The target is subtilisin inhibitor 1 from Triticeae, the wheat and barley tribe. The site is a largely nonpolar patch formed by a helix, neighbouring strands and a short loop.

Target sequence: MSTAKTSWPEVVGWPAAQAVTQVGTDRPDVAIEVLPSGTNVTPGFSNKRVRVFFDGTGSVEATPTVG

The binder is a nanobody that starts as: DVQLVESGGGLVQPGGSLRLSCAYSGSTSRLIIVDWYRQAPGKERELVAGIIIGFDGGADSTNYADSVKGRFTISRDSAKNTVYLQMNSLKPEDTAVYYCNALMEEGSRAYAYWGQGTQVTVSS

Computed backbone of the complex, before any changes:
Amino acid sequence: MSTAKTSWPEVVGWPAAQAVTQVGTDRPDVAIEVLPSGTNVTPGFSNKRVRVFFDGTGSVEATPTVG
Amino acid sequence: DVQLVESGGGLVQPGGSLRLSCAYSGSTSRLIIVDWYRQAPGKERELVAGIIIGFDGGADSTNYADSVKGRFTISRDSAKNTVYLQMNSLKPEDTAVYYCNALMEEGSRAYAYWGQGTQVTVSS
């Protein structure tokens, strides 16, 4: 059984739309939340969720991870 | 299904103006970010302008490539589900196919969509 991808360090600094495309291609099974920098999020872990945070230019500011 | 349709391209003389439109479907979708890109023949696609949609009464945020600042303005009309790129003081270097790229939220998941492109030609 292959290990599913859980981290996208390569998309940091990308336009958020391109990062979302990459995550969705790699993991079609996860929900993808796209959030402005500093957004308070519901605590907890989910193995079916990736959060993508973007800065004021619309660029990914931190490594998206499953969680 | 979300669809993006660009329009407003055409042939214009240097110094002229055009307004591009990017119309999106989306009564069940929430628009997050729209970026305009352009690609001239033989060149890489480049980001031209972007708009981050203000949430719940907040102001939108806009950004521009240095090559178009002061000449291009991105804006939106949420009642018409349309984002505009107003292009003033056009130069031959602005000749390209222009694409809109929209990041939208549908339910619990975000998706990105591309339009088919609209040609802008700036020539004497």

Numbering runs sequentially along each chain, not by an antibody scheme. All structures and outcomes are computed, not measured: each binding change reflects how a model rates the variant's predicted interface.

The starting design is our first lead. Its I32 and I33 (CDR1) and I52 (CDR2) gather around target F54. In CDR3, L103 and A112 rest on the target helix, while R109 and A110 lie by the strand carrying target I32. Framework Y37 hydrogen-bonds to target Q18.

## Variant 1: D35E+I52S

Following D35E+I52S, the complex is predicted to be far less stable. Binder D35 in CDR1 only grazes target P15, whereas I52 covers target F54 and the G56, T57 and G58 loop. Small, polar serine probably gives up that cover, but the variant has no reliable pose, and the longer glutamate may contribute.

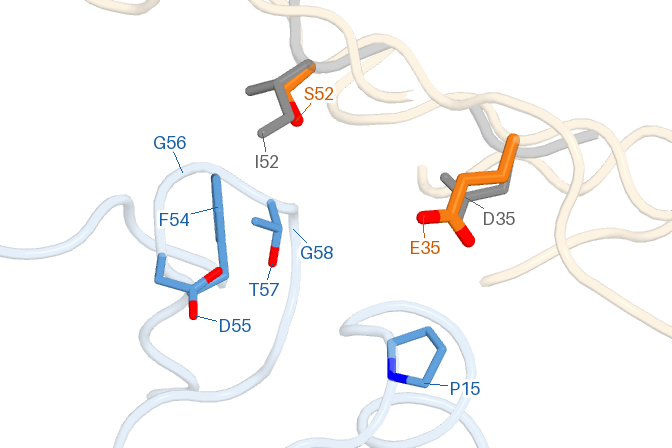
I52S and D35E laid onto the lead's pose near target P15, F54 and T57, with old side chains gray, new ones orange and target residues blue. The close-ups each come from a single predicted structure, whose polar contacts are dashed; some don't hold up in repeat predictions, and the text doesn't count them.

## Variant 2: D35R+L103M

Predicted binding strength for D35R+L103M is far lower than for the current lead. The binder docks differently, with R35 lying against target I32 and hydrogen-bonding to the target V30 backbone. L103 bridges target A16, A17, V20 and V34; M103 trades the alanines for target I32. New contacts need not mean a better interface.

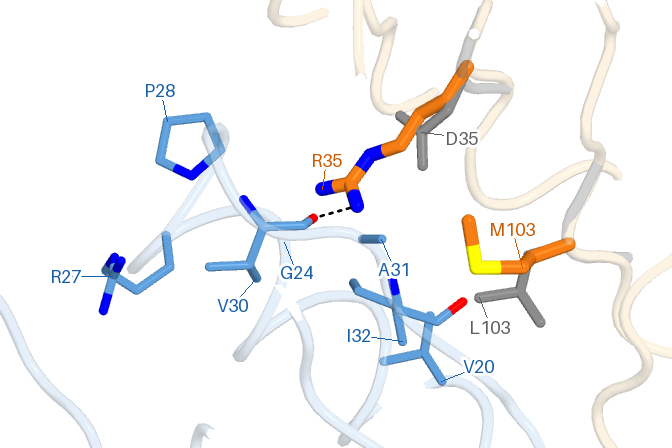
L103M and D35R near target V20, V30 and I32, with the old binder laid onto the new pose.

## Variant 3: N101Y+Y111F

Under N101Y+Y111F, modelled affinity moves sharply downward. In the lead's CDR3, N101 just brushes target A17, and Y111 target V20. The variant cannot be placed with confidence. Tyrosine may be too bulky beside the helix, although the lost hydroxyl at 111 could also matter.

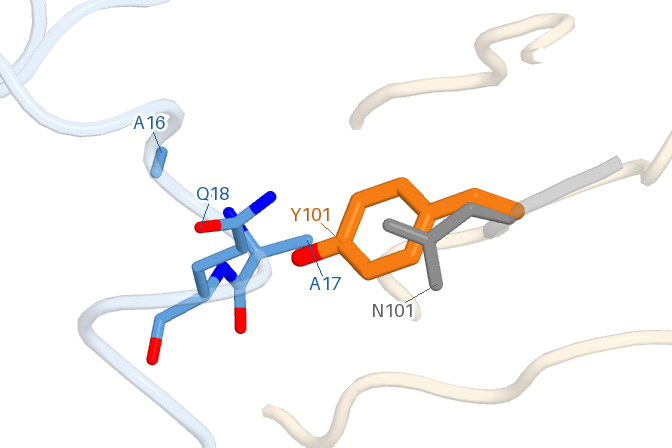
N101Y laid onto the lead's pose beside target A16, A17 and Q18.

## Variant 4: I33A+A110G

What I33A+A110G produces is much weaker predicted binding. In the lead, I33 leans on target F54, while A110 touches target V34 and shares a backbone hydrogen bond with target I32. No dependable pose emerges. Both replacements remove nonpolar surface, and glycine may also loosen the backbone that makes this bond.

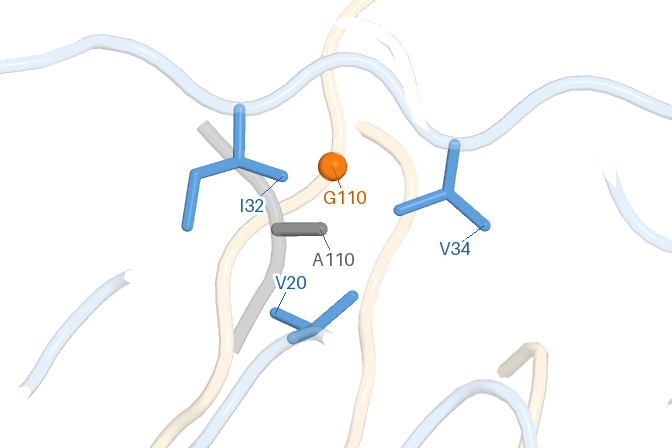
A110G with target V20, I32 and V34.

## Variant 5: R109H+A110T

If we introduce R109H+A110T, we see much looser binding in the prediction. R109 lies against target I32 and hydrogen-bonds to the target P28 backbone. Histidine has less reach, and branched threonine may crowd the strand where A110 sits, but the new contacts are uncertain.

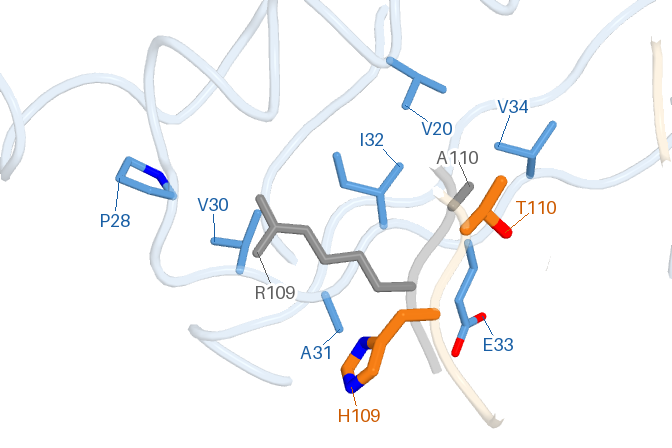
A110T and R109H with target P28, I32 and V34.

## Variant 6: I32Y+A110K

Following I32Y+A110K, the modelled complex is far less stable. Binder I32 normally nestles against target V34 and F54, and A110 also meets V34. A large ring and a long charged chain plausibly fit this nonpolar patch poorly, though there is no trustworthy pose to confirm it.

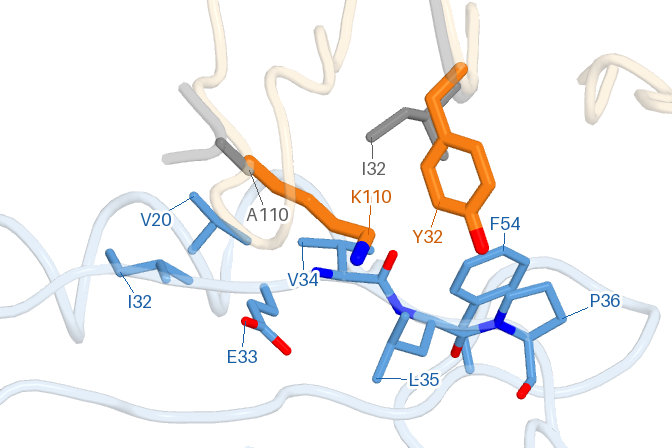
A110K and I32Y laid onto the lead's pose near target I32, V34 and F54.

## Variant 7: Y111H+A112V

Computed binding strength for Y111H+A112V is far below the current lead's. Y111 hardly reaches target V20, but A112 sits directly against target A17, where valine's extra methyl groups may not fit. With the binder's placement unresolved, the more polar histidine remains a suspect too.

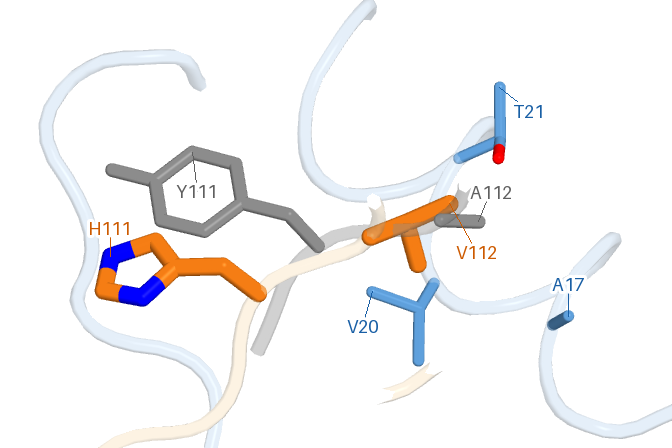
A112V and Y111H with target A17, V20 and T21.

## Variant 8: I32L+A112L

Under I32L+A112L, predicted affinity falls steeply. Both replacements are nonpolar, yet no convincing pose results. Leucine moves the branch point of the residue facing target V34 and F54, and adds bulk opposite target A17. Shape therefore seems to matter as well as hydrophobicity.

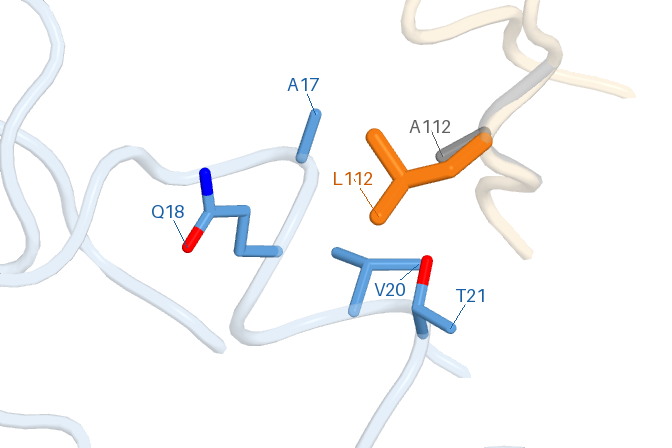
A112L laid onto the lead's pose beside target A17, Q18, V20 and T21.

## Variant 9: L103Q+S108N

L103Q+S108N produces much weaker modelled binding. S108 in CDR3 only skims target A31, I32 and E33, whereas L103 occupies the nonpolar surface between helix and strand. Burying glutamine's amide there is a likely cost, although the variant's own contacts cannot be read reliably.

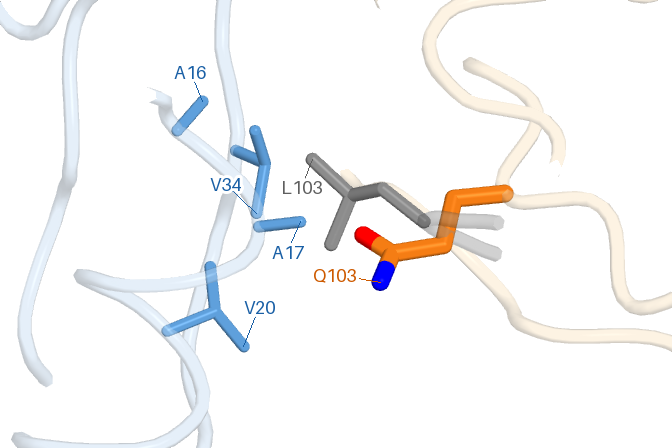
L103Q with target A16, A17, V20 and V34.

## Variant 10: F55E+E105T

If we introduce F55E+E105T, we see tighter predicted binding. Neither binder position, 55 in CDR2 or 105 in CDR3, touches the target consistently before or after. Elsewhere, binder I32 leaves target V34, and R109 loses its bond to target P28. These contacts do not explain the gain.

Both replacements carry forward. In this new lead, R109 meets target A31 and bonds to the target V30 backbone, and A110 rests on target I32 as well as V34.

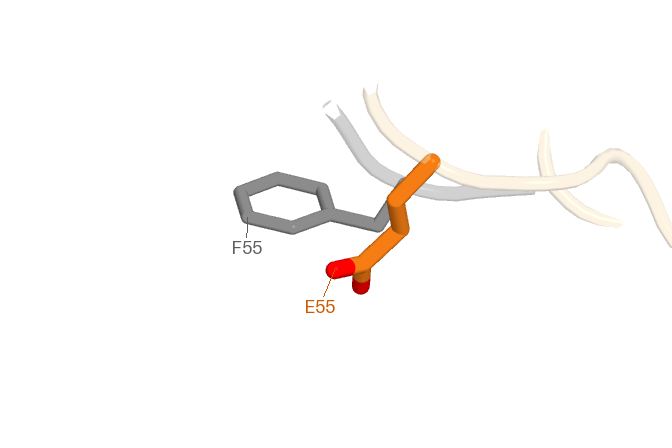
F55E, with no target residue near enough to be drawn.

## Variant 11: A110P+Y111I

Following A110P+Y111I, the complex is expected to be far less stable than the current lead's. P110 still touches target I32 and V34, but the backbone hydrogen bond disappears, consistent with proline's lack of an amide hydrogen. I111 loses the faint contact with target V20. Binder L103 also leaves target V34 and R109 leaves target A31, while framework N63 reaches target T57. Disturbed backbone pairing is a plausible cause.

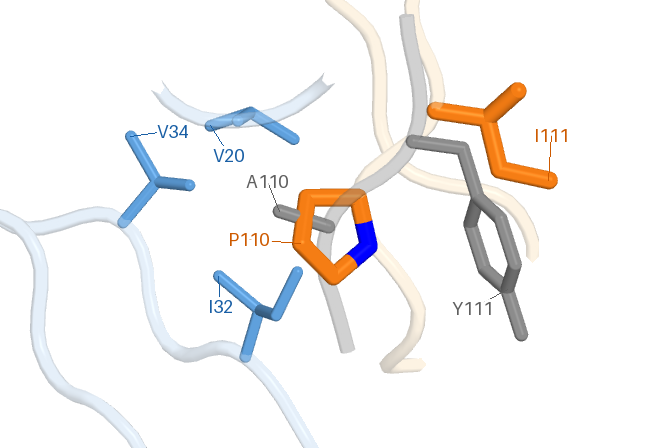
A110P and Y111I with target V20, I32 and V34.

## Variant 12: Y111T+A112P

Predicted binding strength for Y111T+A112P is far lower than for the current lead. The binder shifts: residue 112 moves from target A17 to T21, and T111 has no lasting contact. Binder I32 regains target V34, but both it and I33 lose target F54, and I52 loses target G56. A CDR3 change can thus reach across the interface.

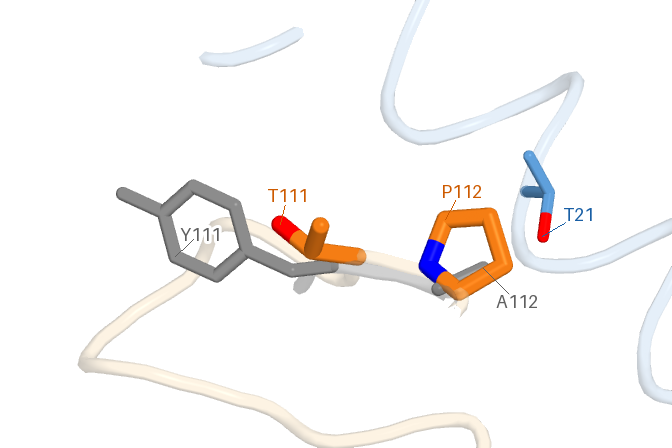
A112P and Y111T near target T21, with the old binder laid onto the new pose.

## Variant 13: A110L+Y111D

Under A110L+Y111D, computed affinity drops a long way. The pose is too uncertain to interpret. Leucine may overfill the space that A110 occupies against target I32 and V34, while aspartate would put a charge near nonpolar target V20.

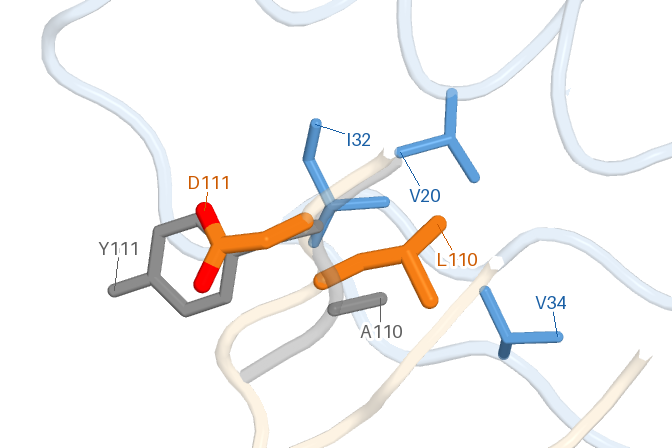
A110L and Y111D laid onto the lead's pose near target V20, I32 and V34.

## Variant 14: A110E+Y111L

What A110E+Y111L produces in the model is much weaker binding. Again there is no reliable placement. Glutamate would bring bulk and charge against target I32 and V34, and leucine removes the aromatic ring near target V20. Either could be responsible.

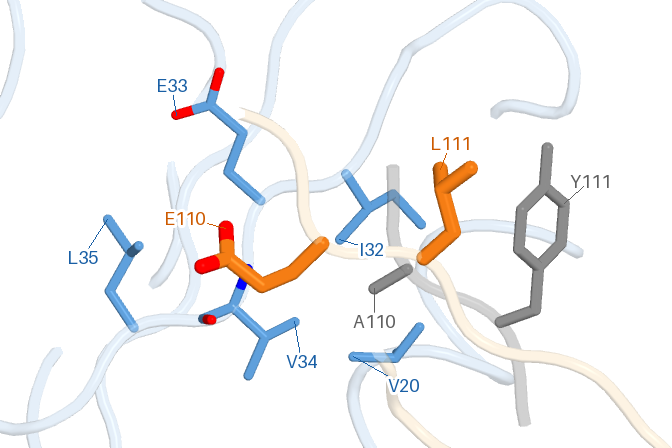
A110E and Y111L with target V20, I32, E33 and V34.

## Variant 15: N101S+L103W

If we introduce N101S+L103W, we can expect much looser binding. Serine shortens a residue that scarcely meets target A17, while tryptophan greatly enlarges one fitted among target A16, A17, V20 and V34. Crowding at 103 is a reasonable guess, with no dependable pose to check it against.

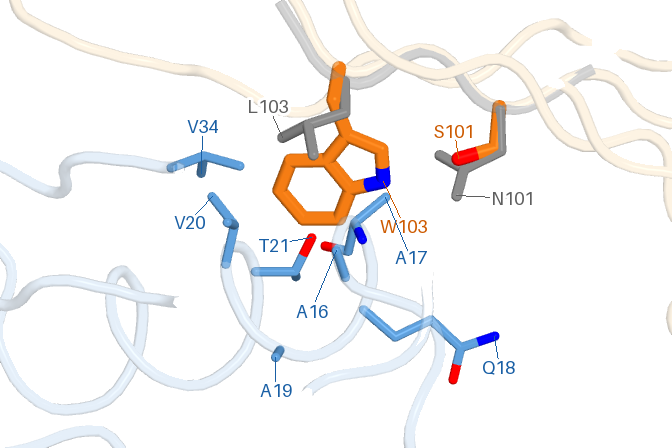
L103W and N101S laid onto the lead's pose near target A16, A17, V20 and V34.

## Variant 16: S108N+R109F

Following S108N+R109F, the predicted complex is less stable. N108, like serine, only brushes target I32 and E33. F109 keeps the contact with target A31, but arginine's hydrogen bond to the target V30 backbone is gone, as is the bond from binder Y37 to target Q18. Losing these polar links may explain the decline.

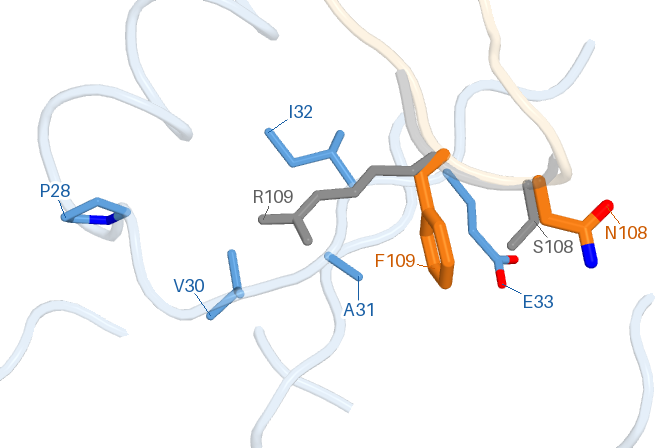
R109F and S108N with target V30, A31, I32 and E33.

## Variant 17: L103M+A112Y

Modelled binding strength for L103M+A112Y is far below the current lead's. L103 and A112 both rest on the helix at target A17. Flexible methionine may not reproduce leucine's branched fit, and tyrosine needs much more room than alanine. The variant's placement remains unresolved.

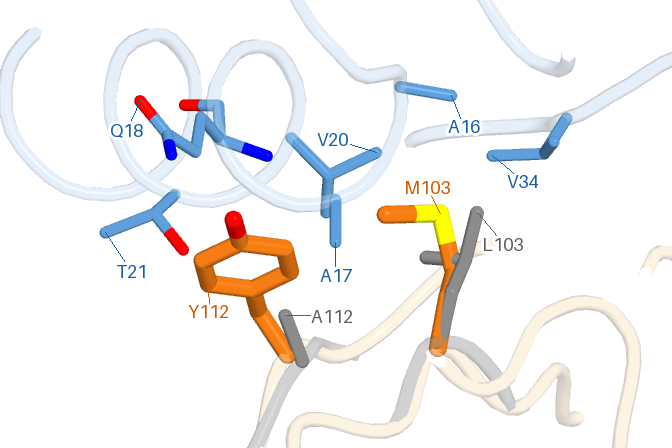
L103M and A112Y laid onto the lead's pose near target A17, V20, T21 and V34.

## Variant 18: S29Y+I52V

Under S29Y+I52V, predicted affinity moves upward. Binder residue 29 in CDR1 makes no persistent contact as either serine or tyrosine. V52, one carbon smaller than isoleucine, keeps target F54 but releases target G56, T57 and G58. Meanwhile binder I33 gains target G58, and binder I32 regains target V34. The smaller side chain may let CDR1 settle closer, though Y29 could also influence that loop. Both replacements carry forward.

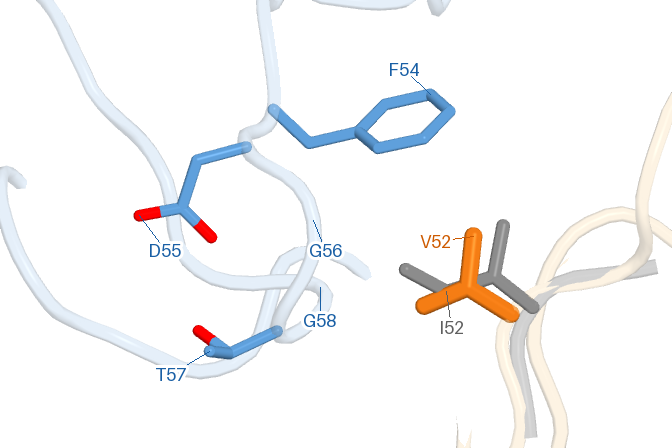
I52V with target F54, D55, G56, T57 and G58.

## What the target wants

The best design is F55E+E105T+S29Y+I52V, with a confidently modelled interface and far better predicted binding than the start.

Its sequence is: DVQLVESGGGLVQPGGSLRLSCAYSGSTYRLIIVDWYRQAPGKERELVAGIVIGEDGGADSTNYADSVKGRFTISRDSAKNTVYLQMNSLKPEDTAVYYCNALMTEGSRAYAYWGQGTQVTVSS

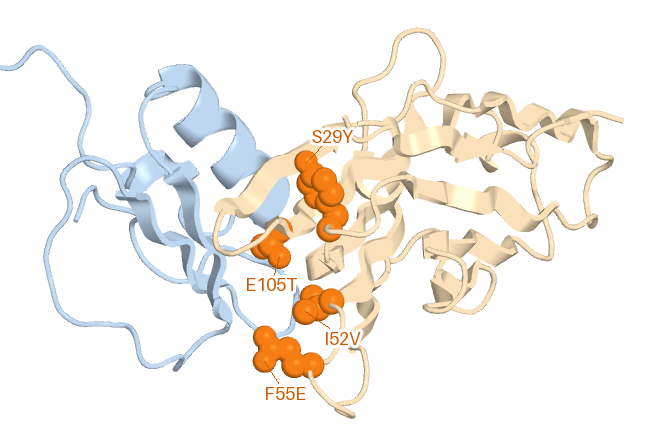
The whole final complex, with the target pale blue, the binder pale orange and side chains that differ from the start as orange spheres.

Replacements always come in pairs here, so preferences at single positions are inferences. The predictions favor branched nonpolar side chains at binder 32, 33 and 52 around target F54, and leucine at 103 spanning the helix and target V34. They favor alanine at 110, whose backbone pairs with target I32, and at 112, against target A17. At the edges, binder R109 meets target A31, and N63 hydrogen-bonds to the target T57 backbone. Binder Y111 also seems worth keeping despite its slight contact, since every variant replacing it fares far worse.

The predicted gains come with changes outside the contact surface and a modest trim at binder 52. What the predictions disfavor is disturbing the CDR3 contacts: bulk or proline at 110 or 112, charge or glycine at 110, and polar, oversized or differently shaped side chains at 103.